Editing a nanobody against a Streptomyces DUF2188 protein

The target is a DUF2188 domain-containing protein from Streptomyces.

Target sequence: MNPTMLDSGMVRRKKEKKRPPWGIPKGIVLLATPEGWRTSVLTESGMLCGRLDVPTNTDPQEARSAAAVMVMELARDFHDTHVEVSWEPPQEPWSWTAQVTLAAESDSPSPDAEG

Starting nanobody, numbered sequentially along the chain: QVQLVESGGGLVQPGGSLRLSCVASGFTSYAFRYGSMGWFRQAPGKEREGLSRISAGSGGSTSYSDSVKGRFTISRDNAKNTVYLQMNSLKPEDTAVYYCARYWIFEGIDSSILYWGQGTQVTVSS

The predicted pose of the binder on its target:
Amino acid sequence: MNPTMLDSGMVRRKKEKKRPPWGIPKGIVLLATPEGWRTSVLTESGMLCGRLDVPTNTDPQEARSAAAVMVMELARDFHDTHVEVSWEPPQEPWSWTAQVTLAAESDSPSPDAEG
Amino acid sequence: QVQLVESGGGLVQPGGSLRLSCVASGFTSYAFRYGSMGWFRQAPGKEREGLSRISAGSGGSTSYSDSVKGRFTISRDNAKNTVYLQMNSLKPEDTAVYYCARYWIFEGIDSSILYWGQGTQVTVSS
């Protein structure tokens, strides 16, 4: 049985969400590989590594948008925090890195991240 | 804020078909299309089981549990913020409450389901 499709045990139902042992996201690395898109999210206290759930042939700009949305939802839902994602110019054709920073307070508009 | 609302359940005879819909609201800036979606079900007295997943974007990657593969089809319409489950060849053991979910997956931890729907009942009986 694959626990990754299950389970309410991770999502705090009402109460139990798990506070992740990692802090607020600070960065993203996104890699195009022959087996698909992989992502690493650097946080204040560690790194989350995983697979971006998009088709293997997804365009890099679309993959970057998906990764950014994932990180913004993670920050909002697990840390109650709004963040912005800014993509750096790529150094390699298969790798993208982004900075993740706190968004301005609720009354100040935040620019969106470069995609 | 984000809510997922399922519909399309009901009573159907064995061998019949139903199409479930899951409409998402509360997303800003078209974010719905960038997350994975899935369908789960829970029969009375049993644990919730995952049935199907569709990837972000246009949904070009899908997977199914063995119990429904070949009979159920997941799809999405990002313009309508909607995910569907077409269920064919229904059997009495498909009777359950069906839930849609939005989530992502990290290695080494449980999948992170961000939002669940409220559920829709499907009953397959003569």
């Amino acid at each position: 049985m694959n626990p990754t499709m299950l389970d309410s045990g991770m999502v705090r139902r009402k109460k139990e969400k798990k506070r992740p042992p990692w802090g607020i996201p600070k960065g993203i690395v996104l890699l195009a590989t022959p087996e698909g898109w992989r992502t690493s999210v650097l946080t204040e206290s560690g790194m989350l590594c995983g697979r971006l759930d998009v088709p293997t042939n997804t365009d890099p700009q679309e993959a970057r948008s998906a990764a950014a949305v994932m990180v913004m939802e993670l920050a909002r839902d697990f840390h109650d925090t709004h963040v912005e994602v800014s993509w750096e110019p790529p150094q390699e054709p298969w790798s993208w890195t982004a900075q993740v920073t706190l968004a301005a307070e609720s009354d100040s508009p935040s620019p969106d991240a470069e995609g | 804020q984000v809510q997922l609302v399922e519909s399309g359940g009901g009573l159907v005879q064995p061998g019949g078909s139903l199409r479930l819909s899951c409409v998402a609201s509360g997303f800003t800036s078209y974010a719905f299309r960038y997350g994975s979606m899935g369908w789960f079900r829970q029969a009375p007295g049993k644990e919730r089981e995952g049935l199907s997943r569709i990837s972000a974007g246009s949904g070009g990657s899908t997977s199914y549990s063995d119990s429904v593969k070949g009979r159920f089809t997941i799809s999405r319409d990002n313009a309508k913020n909607t995910v569907y489950l077409q269920m064919n060849s229904l059997k009495p053991e498909d009777t359950a409450v069906y839930y849609c979910a939005r989530y992502w997956i990290f290695e080494g931890i449980d999948s992170s389901i961000l939002y669940w729907g409220q559920g829709t009942q499907v009953t397959v009986s003569s």

Every structure and binding outcome here comes from computation rather than experiment.

Q: The binder's S111, in CDR3, only grazes target M10. What does S111Y do?

A: Predicted binding is about unchanged, and the starting design remains the parent. The tyrosine brushes target K15, and in the shifted pose binder E107 gains a salt bridge with target R51. The larger side chain seems to find little to hold.

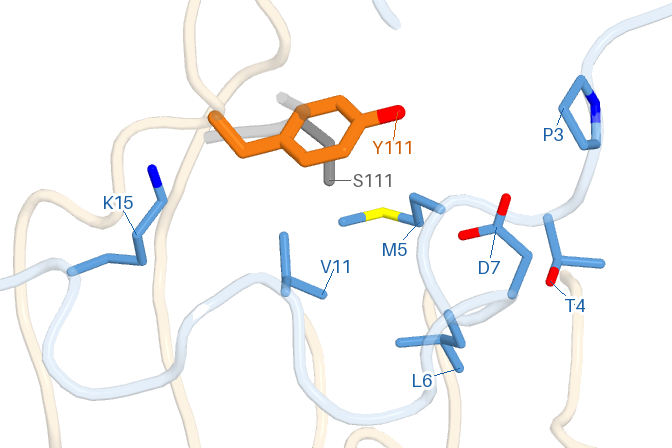
S111Y, with the old side chain in gray, the new one in orange, and target residues including M5, L6, V11 and K15 in blue. Only one of the repeated predictions is pictured each time, with dashes for its possible hydrogen bonds; the discussion ignores those that don't recur across predictions.

Q: Binder G57, in CDR2, lightly touches target E62. How does G57K fare?

A: The variant performs about like the parent in silico and is set aside. The lysine forms a salt bridge with E62, and binder I105 gains contact with target D53. The charge pair may only repay the cost of displacing water and restraining a flexible side chain.

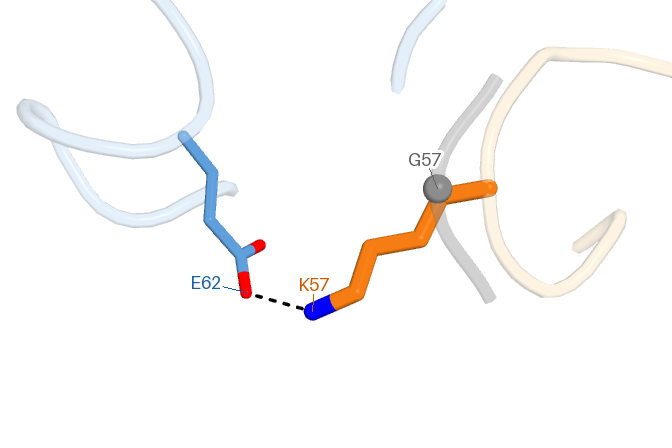
G57K beside target E62.

Q: Binder R33, in CDR1, forms a salt bridge with target E62. What follows from R33E?

A: Predicted affinity stays about the same, and the parent is kept. The glutamate has no steady target contact, and binder W104 stops packing against target E73. Together with G57K, this suggests that pairing a charge with E62 matters little in this parent.

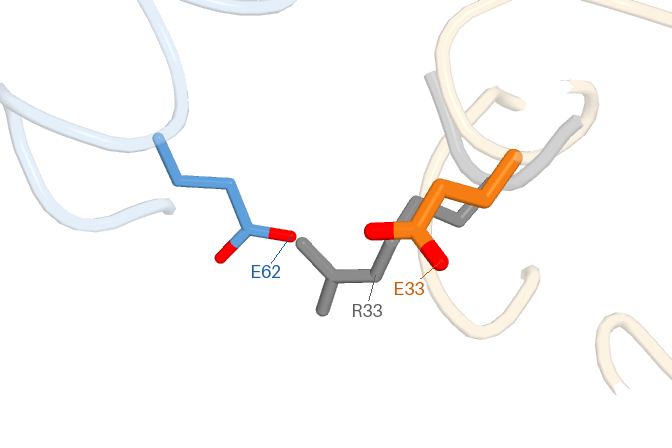
R33E with target E62.

Q: Binder A31, in CDR1, just reaches target V69. What happens with A31S?

A: Predicted binding is improved, and this variant becomes the parent. Serine still only grazes V69, but the pose shifts. The backbone of binder G26 gains a hydrogen bond to target R76, while binder I105 bonds backbone to backbone with target R51 and rests against target D53. The benefit probably comes from these indirect contacts.

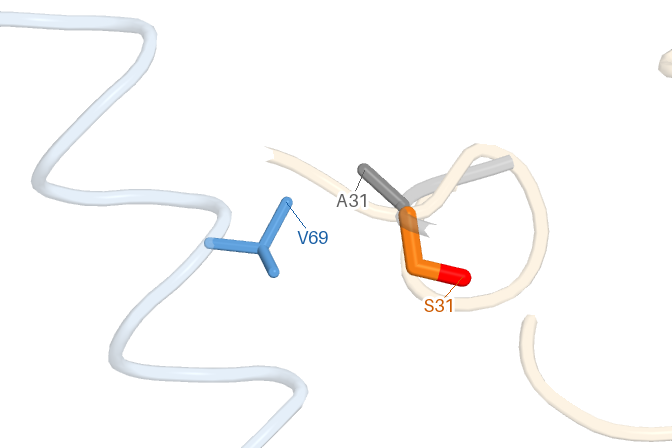
A31S beside target V69.

Q: Binder F106, in CDR3, sits against the hydrophobic target residues L48, M70 and L74. How does F106W compare?

A: It underperforms the parent in silico. Tryptophan keeps those partners and adds target V41, but the backbone hydrogen bonds of binder G26 and I105 are lost. Fitting the larger ring may pull the binder out of alignment elsewhere.

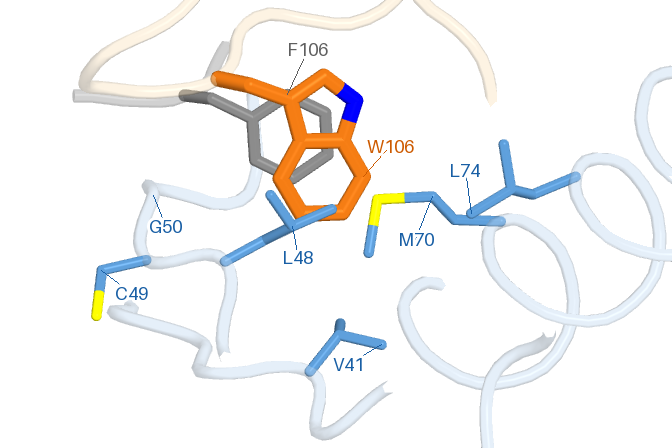
F106W among target V41, L48, C49, G50, M70 and L74.

Q: Binder G26, in CDR1, hydrogen-bonds through its backbone to target R76. What does G26I bring?

A: Predicted affinity is lower. Isoleucine finds no lasting partner, and the bond between binder I105 and target R51 also disappears. Glycine may permit a loop shape that a branched side chain disfavors.

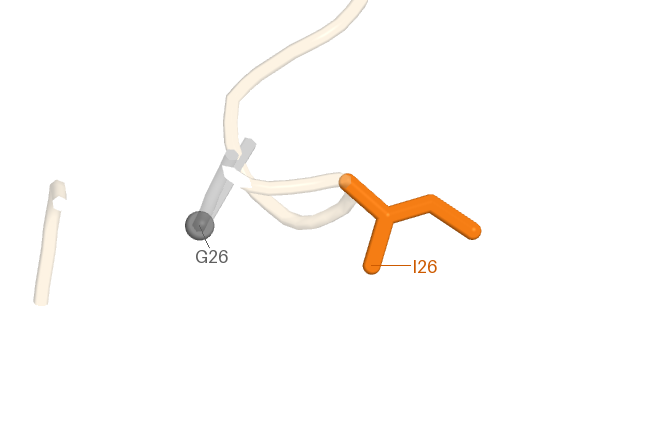
G26I, with the old binder laid onto the new pose and no target residue close enough to draw.

Q: Binder Y34, in CDR1, lies along a target helix at S65, A66 and V69. What is the effect of Y34S?

A: The edit reduces predicted binding. Serine keeps A66 and V69 but loses S65, and a new contact between binder Y30 and target V69 does not compensate. The broad ring probably covers this helix surface better.

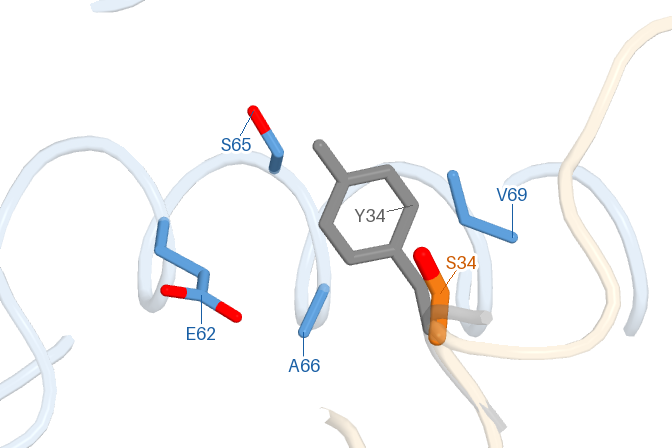
Y34S with target E62, S65, A66 and V69.

Q: Binder G60, in CDR2, makes glancing contact with target P55. How does G60I perform?

A: Predicted binding is reduced. Isoleucine makes no steady target contact. Binder Y30 gains target V69, but binder G26 loses its bond to target R76, and binder E107 no longer packs against target C49. The added bulk may disturb the loop without supplying a contact of its own.

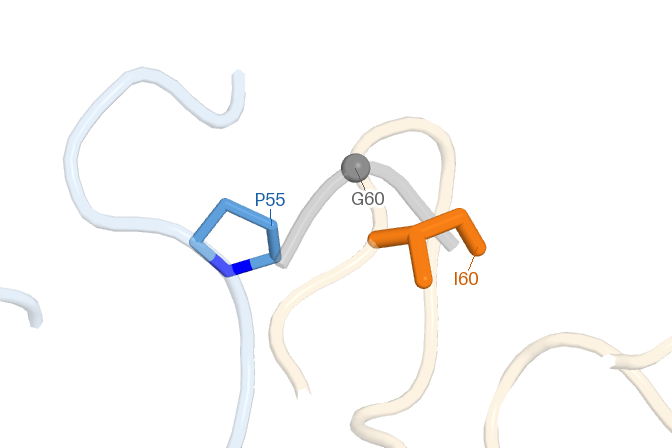
G60I with target P55.

Q: Binder A56, in CDR2, shares a backbone-to-backbone hydrogen bond with target D53. What comes of A56S?

A: Predicted affinity is much higher, and the new parent carries both A31S and A56S. Serine keeps the same backbone bond, so its own contacts do not explain the gain. In the shifted pose, however, binder Y30 packs against target V69 and hydrogen-bonds to target E73 and R76. Those bonds are a likely source, since the V69 contact also appears in variants that underperform.

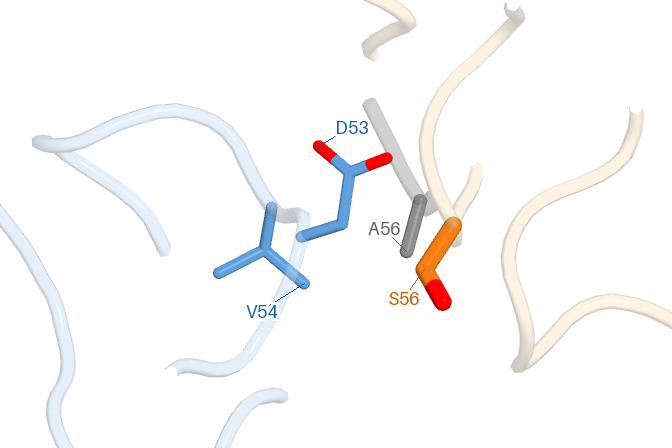
A56S beside target D53 and V54.

Q: Binder Y30, in CDR1, now contacts target V69, M72, E73 and R76, with hydrogen bonds to the last two. What does Y30G do?

A: Predicted binding is sharply reduced. Glycine retains none of these contacts. Binder I105 also loses its packing against target R51 and D53, as does binder Y115 against target E73. The tyrosine appears to steady the wider interface.

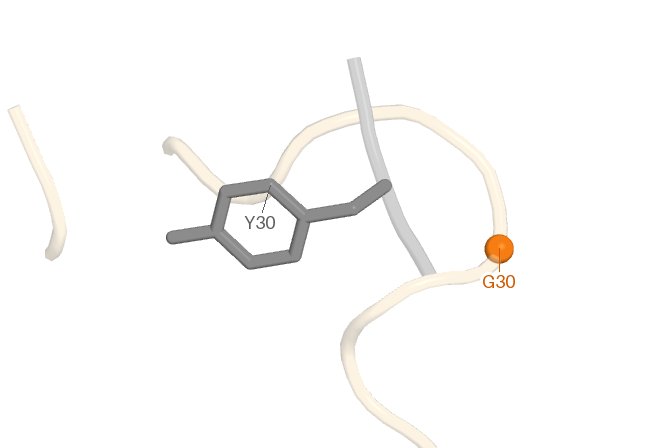
Y30G, with the old binder overlaid on the new pose and no target residue near enough to show.

Q: Binder W104, in CDR3, rests on target V69 and M70 and hydrogen-bonds to target E73. How does W104Y fare?

A: The parent outperforms it in silico. Tyrosine keeps M70 and the hydrogen bond, but packs against E73 in place of V69. Binder Y103 picks up target M5, while binder Y30 loses target M72 and E73. Tryptophan's wider ring may better span the hydrophobic surface and keep Y30 seated.

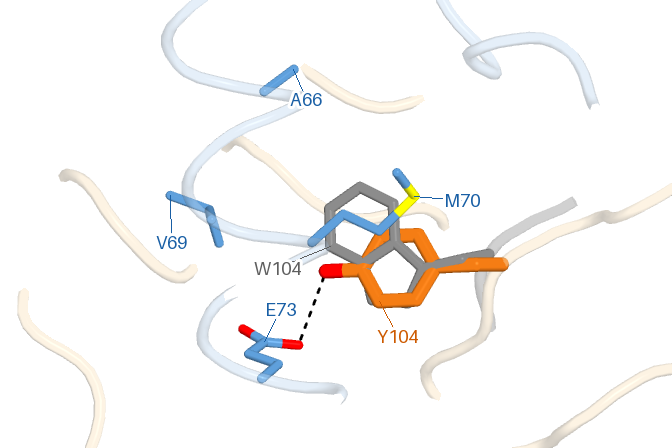
W104Y with target A66, V69, M70 and E73.

Q: Binder S55, in CDR2, sits against target D53. What happens with S55H?

A: This variant has far lower predicted affinity. Histidine adds a hydrogen bond to D53, but binder S36 and R53 stop packing against that aspartate, and binder S56 loses its backbone bond to it. The ring probably crowds a site that suits a small residue.

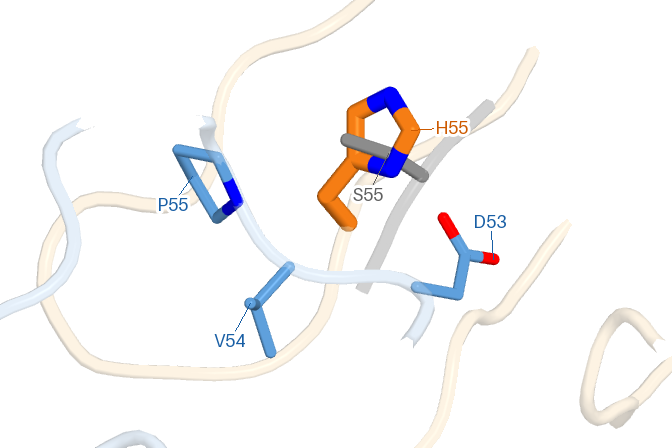
S55H beside target D53, V54 and P55.

Q: Binder Y115, in CDR3, lies against target E73 and D77 and hydrogen-bonds to D77. What is the result of Y115K?

A: It underperforms by a wide margin in silico. Lysine forms a salt bridge with D77 but leaves E73, where binder R102 gains packing. Binder Y30 loses its hydrogen bonds to target E73 and R76. A matching charge apparently cannot replace the ring's support for this arrangement.

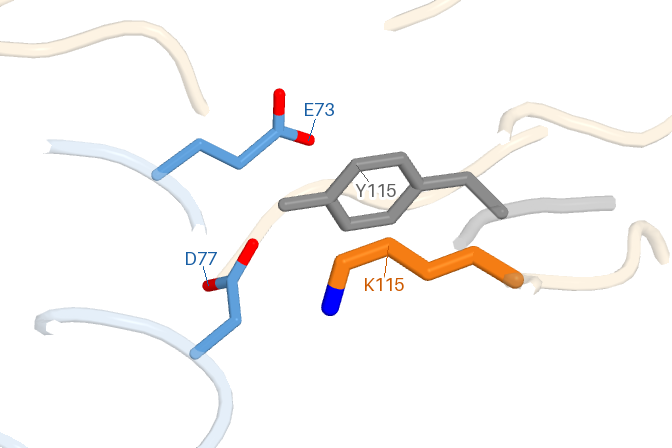
Y115K with target E73 and D77.

Q: Binder T28, in CDR1, only skims target R76. How does T28W compare?

A: Predicted binding is greatly reduced. Tryptophan packs against target M72, E73 and R76, and binder S31 against target V69, but binder Y30 loses V69, M72 and its bond to E73. The new ring seems to compete with Y30 for the same surface.

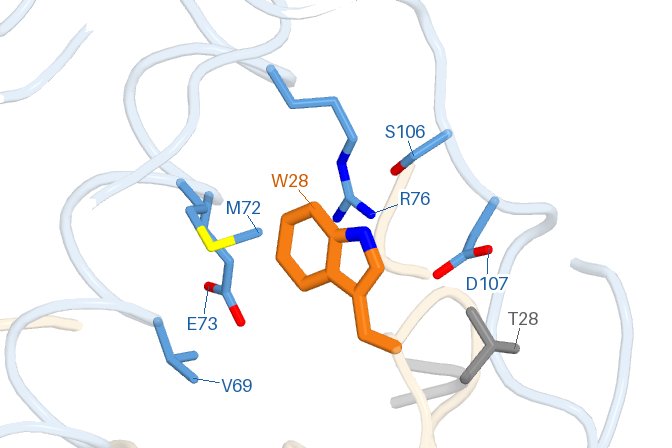
T28W with target residues including V69, M72, E73 and R76.

Q: In the current parent, binder S111 has no steady target contact. What does S111Y do here?

A: This time predicted affinity is lower. Tyrosine merely brushes target R12, K17 and F78. Binder L114 gains target E73 and D77, but binder G26 loses its bond to target R76, and binder S36 and I105 lose packing against target D53 and R51, respectively. The ring finds no firm seat in either parent, so its effect probably depends on which contacts the shift disturbs.

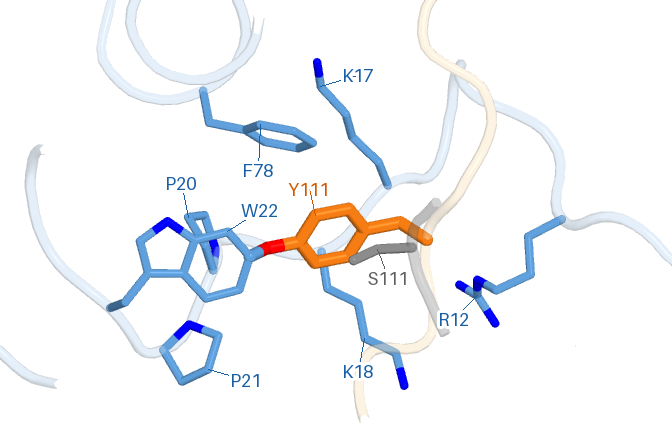
S111Y with target residues including R12, K17, W22 and F78.

The best design carries A31S and A56S. It far outperforms the start in silico, although its predicted interface is only moderately confident.

Final sequence: QVQLVESGGGLVQPGGSLRLSCVASGFTSYSFRYGSMGWFRQAPGKEREGLSRISSGSGGSTSYSDSVKGRFTISRDNAKNTVYLQMNSLKPEDTAVYYCARYWIFEGIDSSILYWGQGTQVTVSS

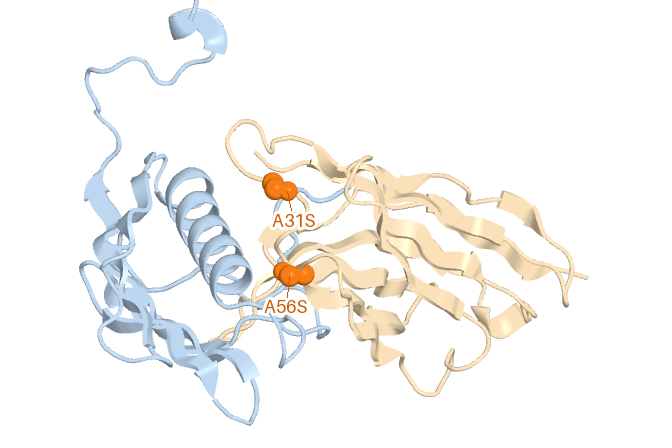
The final complex, with the target pale blue, the binder pale orange, and the side chains changed by A31S and A56S as orange spheres.

The predictions favor a binder that covers the target's helical surface from S65 to D77 with well-fitted aromatic side chains: tyrosines at 30, 34 and 115, tryptophan at 104 and phenylalanine at 106. Binder Y30 and Y115, which combine packing with hydrogen bonds, are especially costly to replace in the variants tried. Around these rings, small binder residues are favored: glycine at 26 and 60, and serine at 31, 55 and 56. They appear to support a pose with backbone hydrogen bonds to target R51, D53 and R76.

The modelled interface also retains salt bridges from binder R53, R102 and E107 to target D53, E73 and R38, respectively, though no edit tests them. Charge pairing with target E62 seems to matter little. The predictions argue against adding bulk near target D53, placing a rival ring beside binder Y30, or trading binder Y115 for a positive charge, since each gains a local contact while disrupting established ones.